# Tuning a minibinder against a SLOG family protein from Bosea

Target sequence, possibly a single domain of the protein: MTTAIICGGRSYGIVPSDHAPAAYERLRADADREKARLAQILMAAVDRLGIDRMVMGDQKGADYLASSWCHEHDVPFQVYEADWRTHGDAAGPIRNLQMIKEERPMPEICIAFPGSRGTRNMVKQAQAHFLRVIPIDWTP

Starting minibinder, 83 residues: MKSLDEHIDDVVRAIREGRDPADIDEDDLLAVAEALNVYAGVPGVDQDALDPTQRERVVDRLAYLVANGQYDEFRRRVRRRLQ

Structure prediction before any mutation:
């Protein structure tokens, strides 16, 4: 049994809510392209790497797309929520560590879509715990 | 001079004896850390010491591989990479 951590940016696959109406079709096409890319990668992870369980955070973007994809394709998954009330700005990094240390069986692989500080934190923690990291369309 | 296999064997024995990660030989842990990096495809870090958190990570990961039937594959993959 092989578990993957899925991470990426909060804007990945998202149409910005503050766009001009005329930009909507182009921004929707961009978001659709990212959604299709994530679906392609997750399907390949199942088919090629034998991933049969996925874990992700509770943010918009890559997290939401990943949990939605798992639900739609009947792939077992678990969402890890960050506790902002308790930990403030540390909530994200603490939740990222929880996915490594509390998930059983321990994750083997971290698949990282483009993102920012939160995604880089997830990748650094995964590497420090000897998990394979597969960055998608970016270099750490 | 100890072989990589001997380093790994010594850490596995220490884990089975319930030794505190802080008390496990550092040269053994450094060799295991590099083997774990090889196994995971993670870039190695050129270092000659491990802080307490790093020691725990090495021990936890090796213990996991042993407990979950992945130890033989770990040893085989590491040996293959060294040839």

## The site

The site on this SLOG family protein combines nonpolar and charged side chains. Target Lys101, Gln127, Ala128 and His129 lie in helices, while Pro105, Met106, Glu108 and Phe130 lie in loops.

In the starting binder, Leu36, Asn37 and Ala40 of helix 2 and Val58 and Arg61 of helix 3 gather around target Phe130. Binder Val42 rests against target Gln127, binder Arg57 against target Ala128 and His129, and binder Tyr64 against target Pro105 and Met106. Binder Asp60 forms a salt bridge with target Lys101, and binder Arg61 and Gln70 make polar contacts with target Glu108.

All structures and outcomes here are computed predictions, not laboratory measurements. Each mutant is built on and compared with the current lead, initially the starting design.

## Mutant 1: A33K/L36I

A33K/L36I comes out far behind in the prediction. In helix 2 of the lead, Ala33 grazes target Phe130 and Leu36 lies against it. The mutant has no reliable placement on the target, so its contacts cannot be read. A long, charged lysine or a differently branched isoleucine might fit poorly beside the ring, but this pair cannot separate their effects.

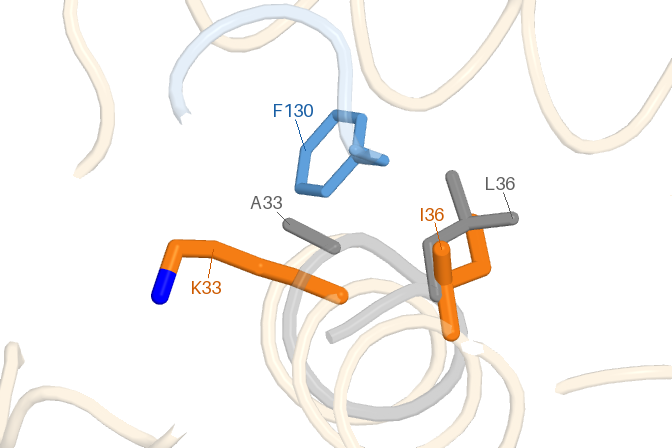
Close-up of A33K/L36I beside target Phe130, with old side chains gray, new ones orange and the target blue. These views use one predicted model apiece and draw its polar contacts as dashes; the text follows the consensus of the predictions, so the two can differ.

## Mutant 2: L36F/V59A

L36F/V59A is a much poorer predicted binder. It replaces the leucine touching target Phe130 with a bulkier ring and trims Val59, a helix 3 residue with no lasting target contact. No convincing complex emerges. Crowding at position 36 and loss of packing within the binder are both plausible causes. The starting design remains the lead.

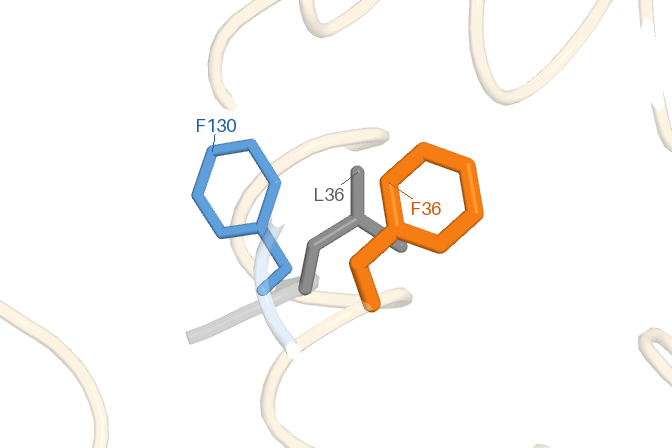
Close-up of L36F with target Phe130.

## Mutant 3: V42Q

V42Q is predicted to strengthen binding and becomes the current lead. Val42, in a binder loop, only rests against target Gln127. Glutamine keeps that contact and adds a hydrogen bond to the Gln127 backbone. Its longer reach and amide tip probably explain the gain, since valine's side chain cannot form hydrogen bonds.

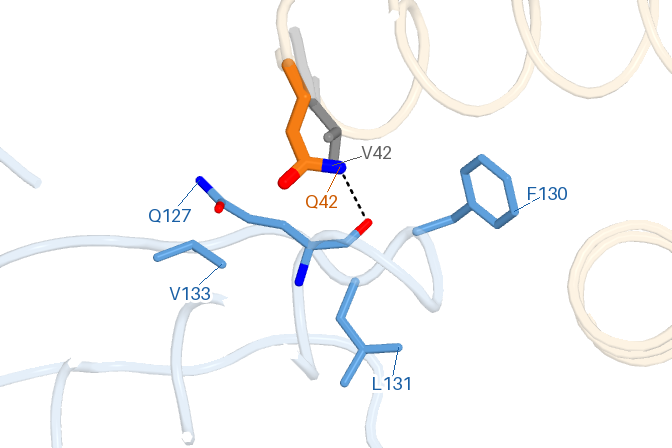
Close-up of V42Q with target Gln127, Phe130, Leu131 and Val133.

## Mutant 4: L36I

With L36I alone, the design falls far behind in the prediction. The lead's Leu36 sits against target Phe130, whereas the mutant finds no dependable binding position. This mutation is therefore damaging even without A33K. Isoleucine has the same atoms as leucine but branches closer to the backbone, which suggests that shape matters here beyond hydrophobicity.

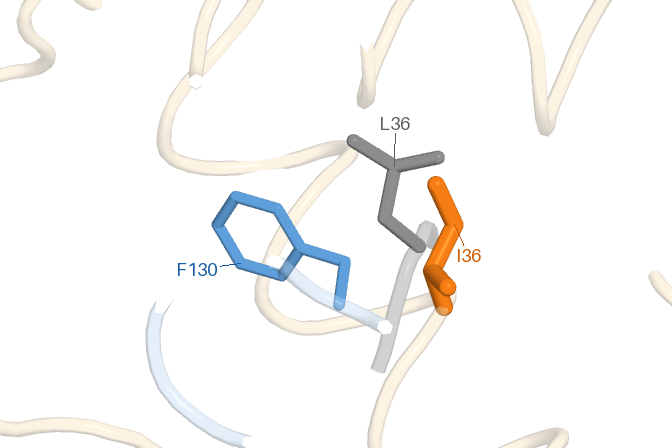
Close-up of L36I with target Phe130.

## Mutant 5: Y64G

Y64G is predicted to weaken binding sharply. In the lead, Tyr64 extends from helix 3 across target Pro105, Met106 and Glu108 and hydrogen bonds to Glu108. With glycine, the binder cannot be placed reliably. Glycine removes the whole contact surface of the side chain and also tends to destabilize helices, so either effect may contribute.

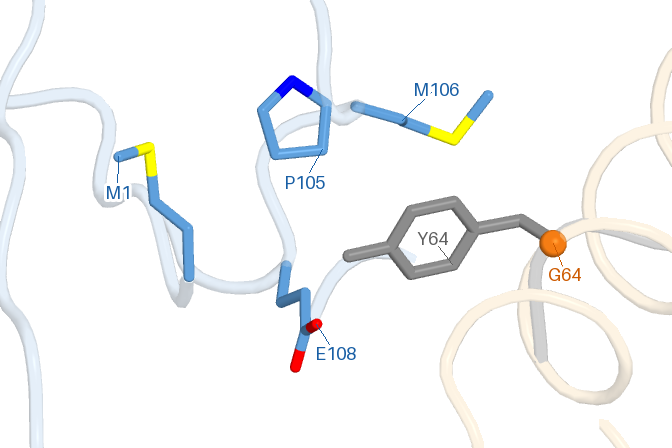
Close-up of Y64G, overlaid on the earlier design's pose, with target Met1, Pro105, Met106 and Glu108.

## Mutant 6: L36Y

L36Y gives a poorer predicted binder. Tyrosine still meets target Phe130, but the binder shifts. Binder Val45 now touches target Ala128, and binder Asp51 and Thr53 engage target Lys101. Meanwhile, binder Gln42 loses its hydrogen bond to target Gln127, and binder Arg57 and Tyr64 leave target Ala128 and Pro105, respectively. The larger side chain seems to force a rearrangement that costs more than it gains.

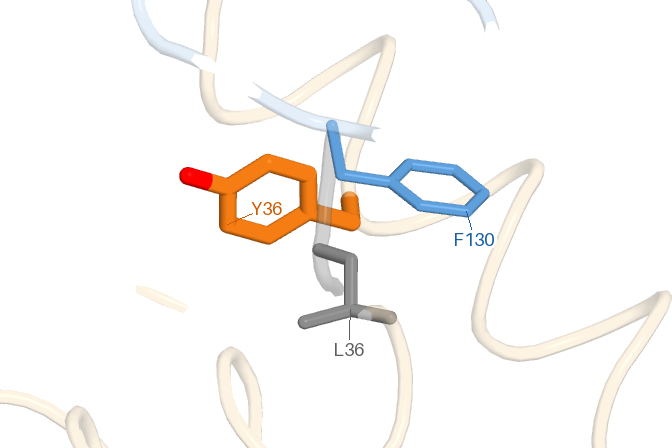
Close-up of L36Y with target Phe130.

## Mutant 7: D60Q

D60Q lands far behind the lead in the prediction. Although Asp60 of helix 3 pairs with target Lys101 in the starting design, it has no persistent target contact in the current lead. Even so, the neutral glutamine leaves the complex without a well-defined arrangement. The contacts do not explain this loss.

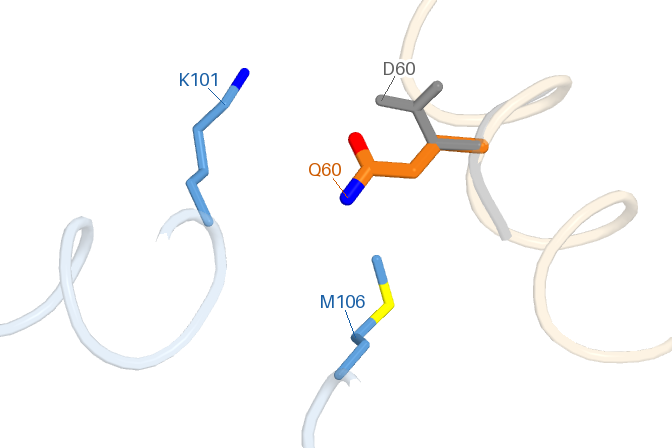
Close-up of D60Q, overlaid on the earlier design's pose, with target Lys101 and Met106.

## Mutant 8: R57L

R57L is predicted to weaken binding. Arg57, on helix 3, lies against target Ala128 and His129 and hydrogen bonds to His129. Leucine touches target Lys101 and His129 but cannot make that bond. Nearby, binder Arg61 moves its hydrogen bonding from the backbone of target Phe130 to that of Pro107 and His129, and binder Tyr64 loses its bond to target Glu108. Which change accounts for the cost is unclear.

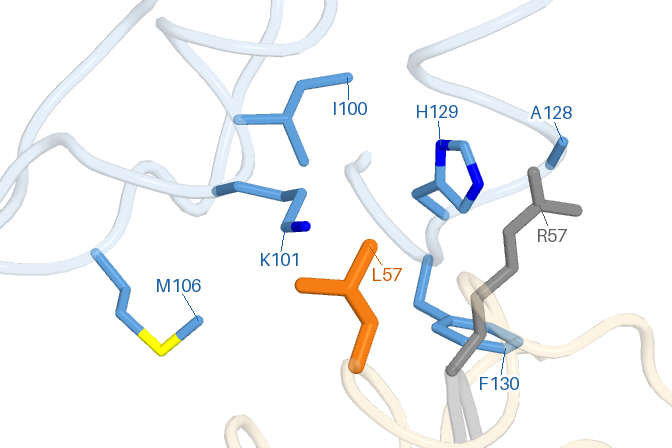
Close-up of R57L with target residues including Lys101, Ala128 and His129.

## Mutant 9: R57A

R57A comes out ahead in the prediction and joins V42Q in the current lead. Alanine keeps contact with target His129 while giving up the hydrogen bond and the contact with Ala128. The neighboring binder Glu56 gains a salt bridge with target Lys101.

Because alanine and leucine both lack arginine's hydrogen bond, its loss alone cannot explain the leucine result. A small side chain may let helix 3 settle more comfortably and leave Lys101 free to pair with Glu56.

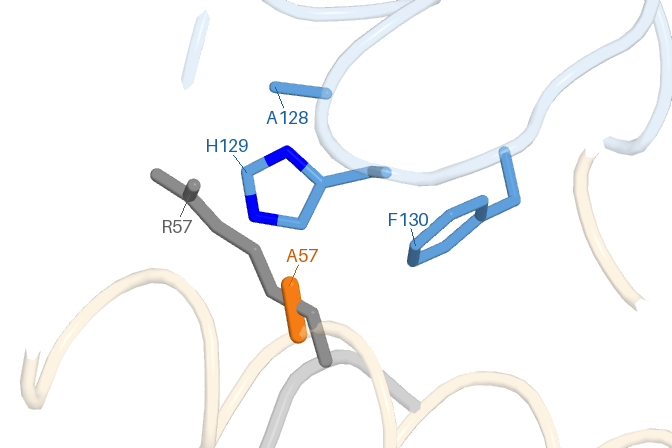
Close-up of R57A with target Ala128, His129 and Phe130.

## Mutant 10: A67E

A67E leaves predicted binding about the same and is not carried forward. Neither alanine nor glutamate at this helix 3 position keeps in contact with the target, so the added charge apparently has no partner across the interface.

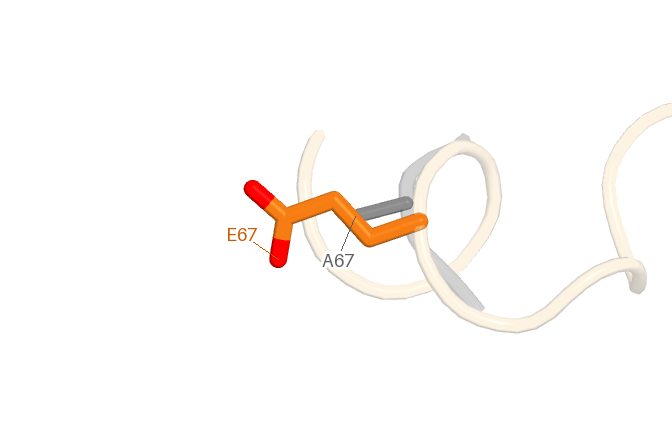
Close-up of A67E, with no target residue near enough to be drawn.

## Mutant 11: L36I

Made on the V42Q/R57A lead, L36I is a poorer predicted binder. Where leucine lies against target Phe130, isoleucine only brushes it, and the binder moves. Binder Ala40 leaves Phe130 while binder Leu50 reaches it, and binder Gln42 abandons target Gln127 for the backbone of Leu131 and Val133. This supports the idea that leucine's shape helps seat helix 2 against the ring.

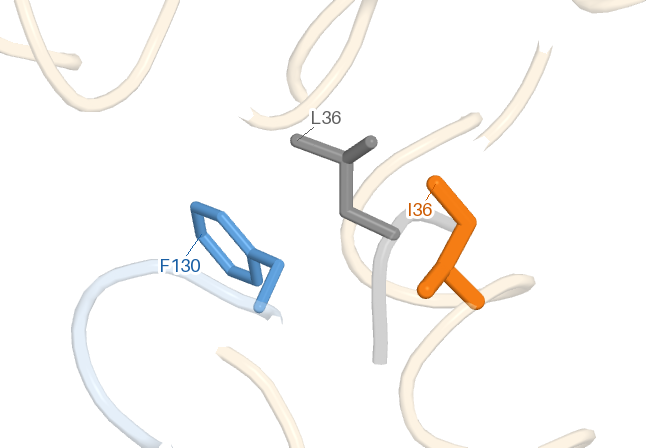
Close-up of L36I with target Phe130.

## Mutant 12: Y64M

Y64M comes out behind in the prediction. Methionine retains the contact with target Met106 but loses those with Pro105 and Glu108, including the hydrogen bond. A flexible nonpolar chain appears to replace only part of what the broad, rigid tyrosine provides.

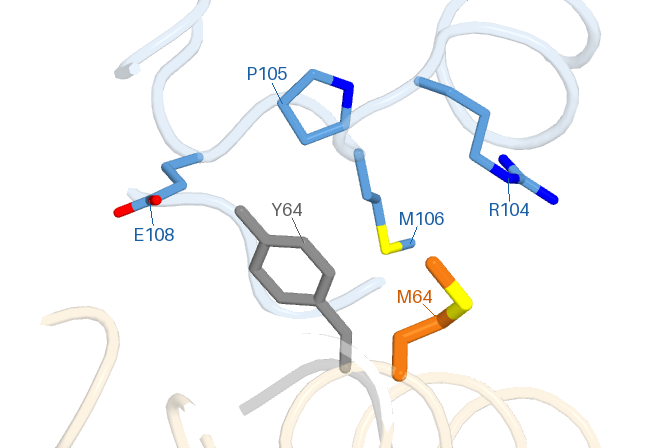
Close-up of Y64M with target Arg104, Pro105, Met106 and Glu108.

## Mutant 13: V58I/Q70R

V58I/Q70R is a better predicted binder, and both mutations enter the current lead. On helix 3, the slightly larger Ile58 contacts target Phe130, as valine does. On helix 4, Gln70's hydrogen bond to target Glu108 gives way to an arginine that lies along Glu108, forms a salt bridge with it and hydrogen bonds to target Thr2. Binder Arg61 also gains a bond to the backbone of target Pro107.

Charge pairing and fuller packing around Phe130 are both reasonable explanations, but neither mutation is tested alone.

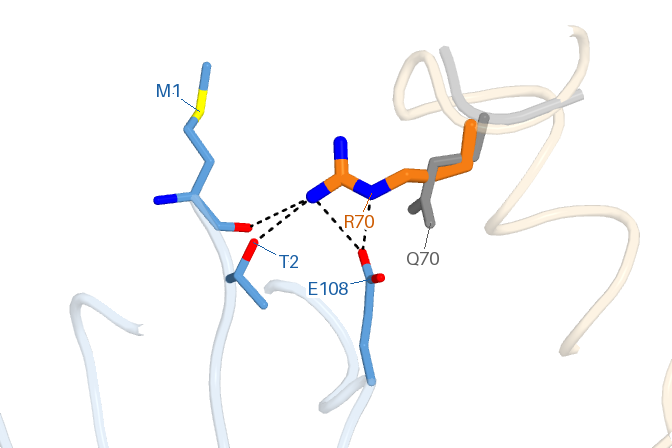
Close-up of Q70R with target Met1, Thr2 and Glu108.

## Mutant 14: Y64F

Y64F is predicted to strengthen binding and is carried forward. Removing the hydroxyl ends the hydrogen bond to target Glu108, and the ring leaves Pro105 while staying against Met106 and Glu108. Binder Arg61 exchanges a backbone bond to target Phe130 for one to His129. Binder Asp60 loses a salt bridge to target Lys101 that is present in the preceding lead, and binder Arg70 lies less closely against Glu108.

These contacts do not clearly explain the gain. Taken with the glycine and methionine results, it suggests that the aromatic ring is what matters and that the hydroxyl is dispensable.

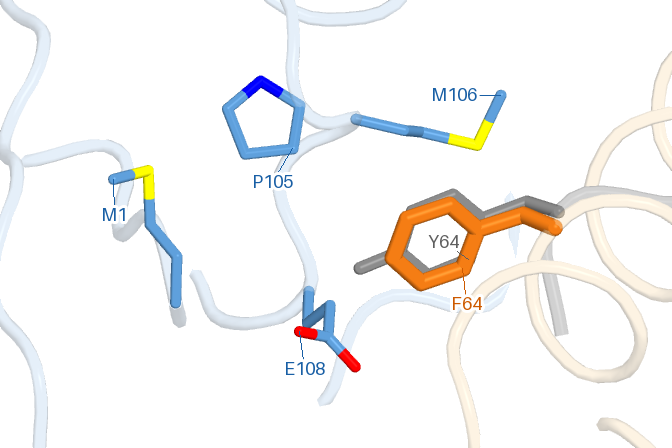
Close-up of Y64F with target Met1, Pro105, Met106 and Glu108.

## Mutant 15: A57I/F64Y

A57I/F64Y falls behind in the prediction. Isoleucine touches target Phe130 as well as His129, tyrosine restores the hydrogen bond to target Glu108, and binder Arg70 again lies along Glu108. However, binder Glu56 loses its salt bridge to target Lys101, and binder Arg61 its bond to the His129 backbone. Reversing the favorable Y64F could be enough to explain the result, so a penalty for bulk at position 57 is plausible but not isolated.

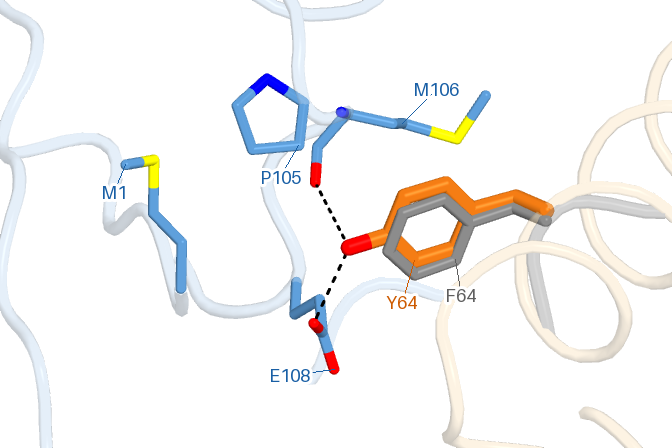
Close-up of F64Y with target Met1, Pro105, Met106 and Glu108.

## Mutant 16: L36Y/D60V

L36Y/D60V is a far poorer predicted binder. Tyr36 keeps leucine's contact with target Phe130, while Val60 loses aspartate's glancing contacts with target Lys101 and Met106. The binder shifts, separating its Ala40 from Phe130 and its Glu56 from Lys101. Binder Gln42 bonds to the backbone of target Leu131 and Val133 instead of Gln127, which binder Pro43 now touches. L36Y alone also displaces the binder, although D60V may share the responsibility here.

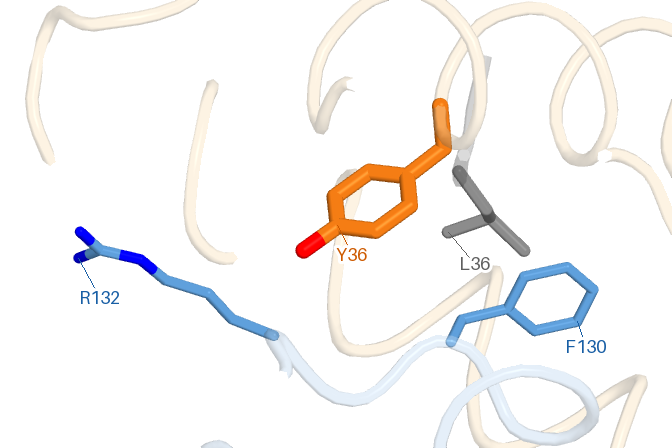
Close-up of L36Y with target Phe130 and Arg132.

## Mutant 17: A40P

A40P is predicted to weaken binding greatly. Ala40 sits against target Phe130, whereas proline makes no lasting target contact. Binder Tyr39 and Pro43 now meet target Arg132 and Gln127, respectively, and binder Gln42 switches its backbone partner from Gln127 to Leu131. Proline lacks the backbone hydrogen used in helical bonding, so it may distort this part of helix 2 and the adjoining loop.

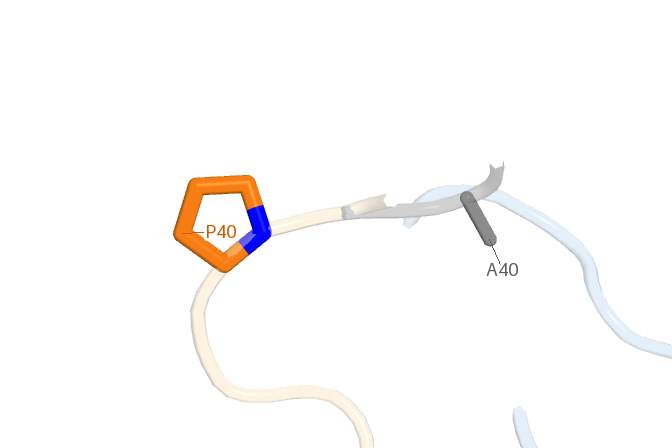
Close-up of A40P, with the old binder overlaid on the new pose and no target residue near enough to be drawn.

## Mutant 18: A33Y

A33Y comes out far behind in the prediction and is not kept. In the current lead, the small Ala33 of helix 2 fits directly against target Phe130. With tyrosine there, no trustworthy complex is found. The likely reason is that a space suited to a methyl group cannot hold an aromatic ring.

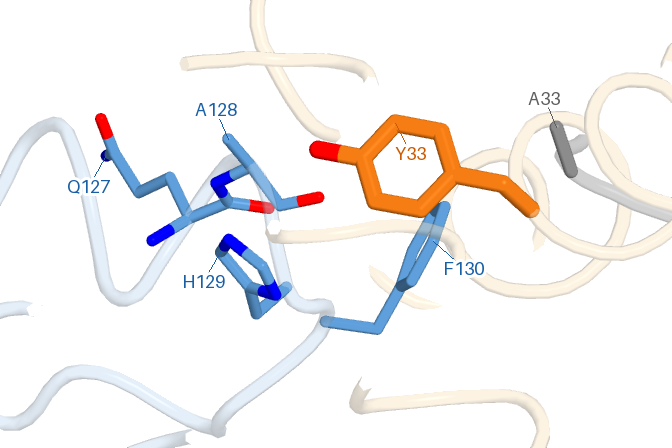
Close-up of A33Y, overlaid on the earlier design's pose, with target Gln127, Ala128, His129 and Phe130.

## The final design

The best design carries V42Q/R57A/V58I/Y64F/Q70R. It is a far better predicted binder than the starting design, and its interface is modelled with confidence.

Final sequence: MKSLDEHIDDVVRAIREGRDPADIDEDDLLAVAEALNVYAGQPGVDQDALDPTQREAIVDRLAFLVANGRYDEFRRRVRRRLQ

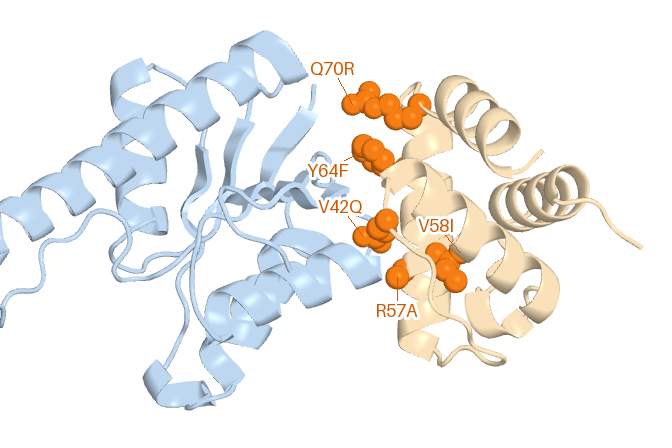
The whole final complex, with the target pale blue, the binder pale orange and side chains that differ from the start as orange spheres.

## What this target wants from a binder

The predictions favor a close fit around target Phe130, supplied by binder Ala33, Leu36, Asn37, Ala40, Ile58 and Arg61. Leucine is preferred at position 36, and alanine at positions 33 and 40. Along helix 3, they favor a small residue at 57 against target His129 and an aromatic ring at 64, preferably phenylalanine, against target Met106 and Glu108.

Around this center, the favored design uses polar side chains. Binder Gln42 bonds to the backbone of target Gln127, and binder Arg61 to that of target Pro107 and His129. Binder Glu56 pairs with target Lys101. Binder Arg70, whose benefit is seen only together with Ile58, pairs with target Glu108 and bonds to Met1 and Thr2.

The predictions disfavor isoleucine or aromatic rings at binder position 36, bulk at 33, proline at 40, leucine at 57, and glycine or methionine at 64. They also favor keeping Asp60, even though its contacts with the target come and go.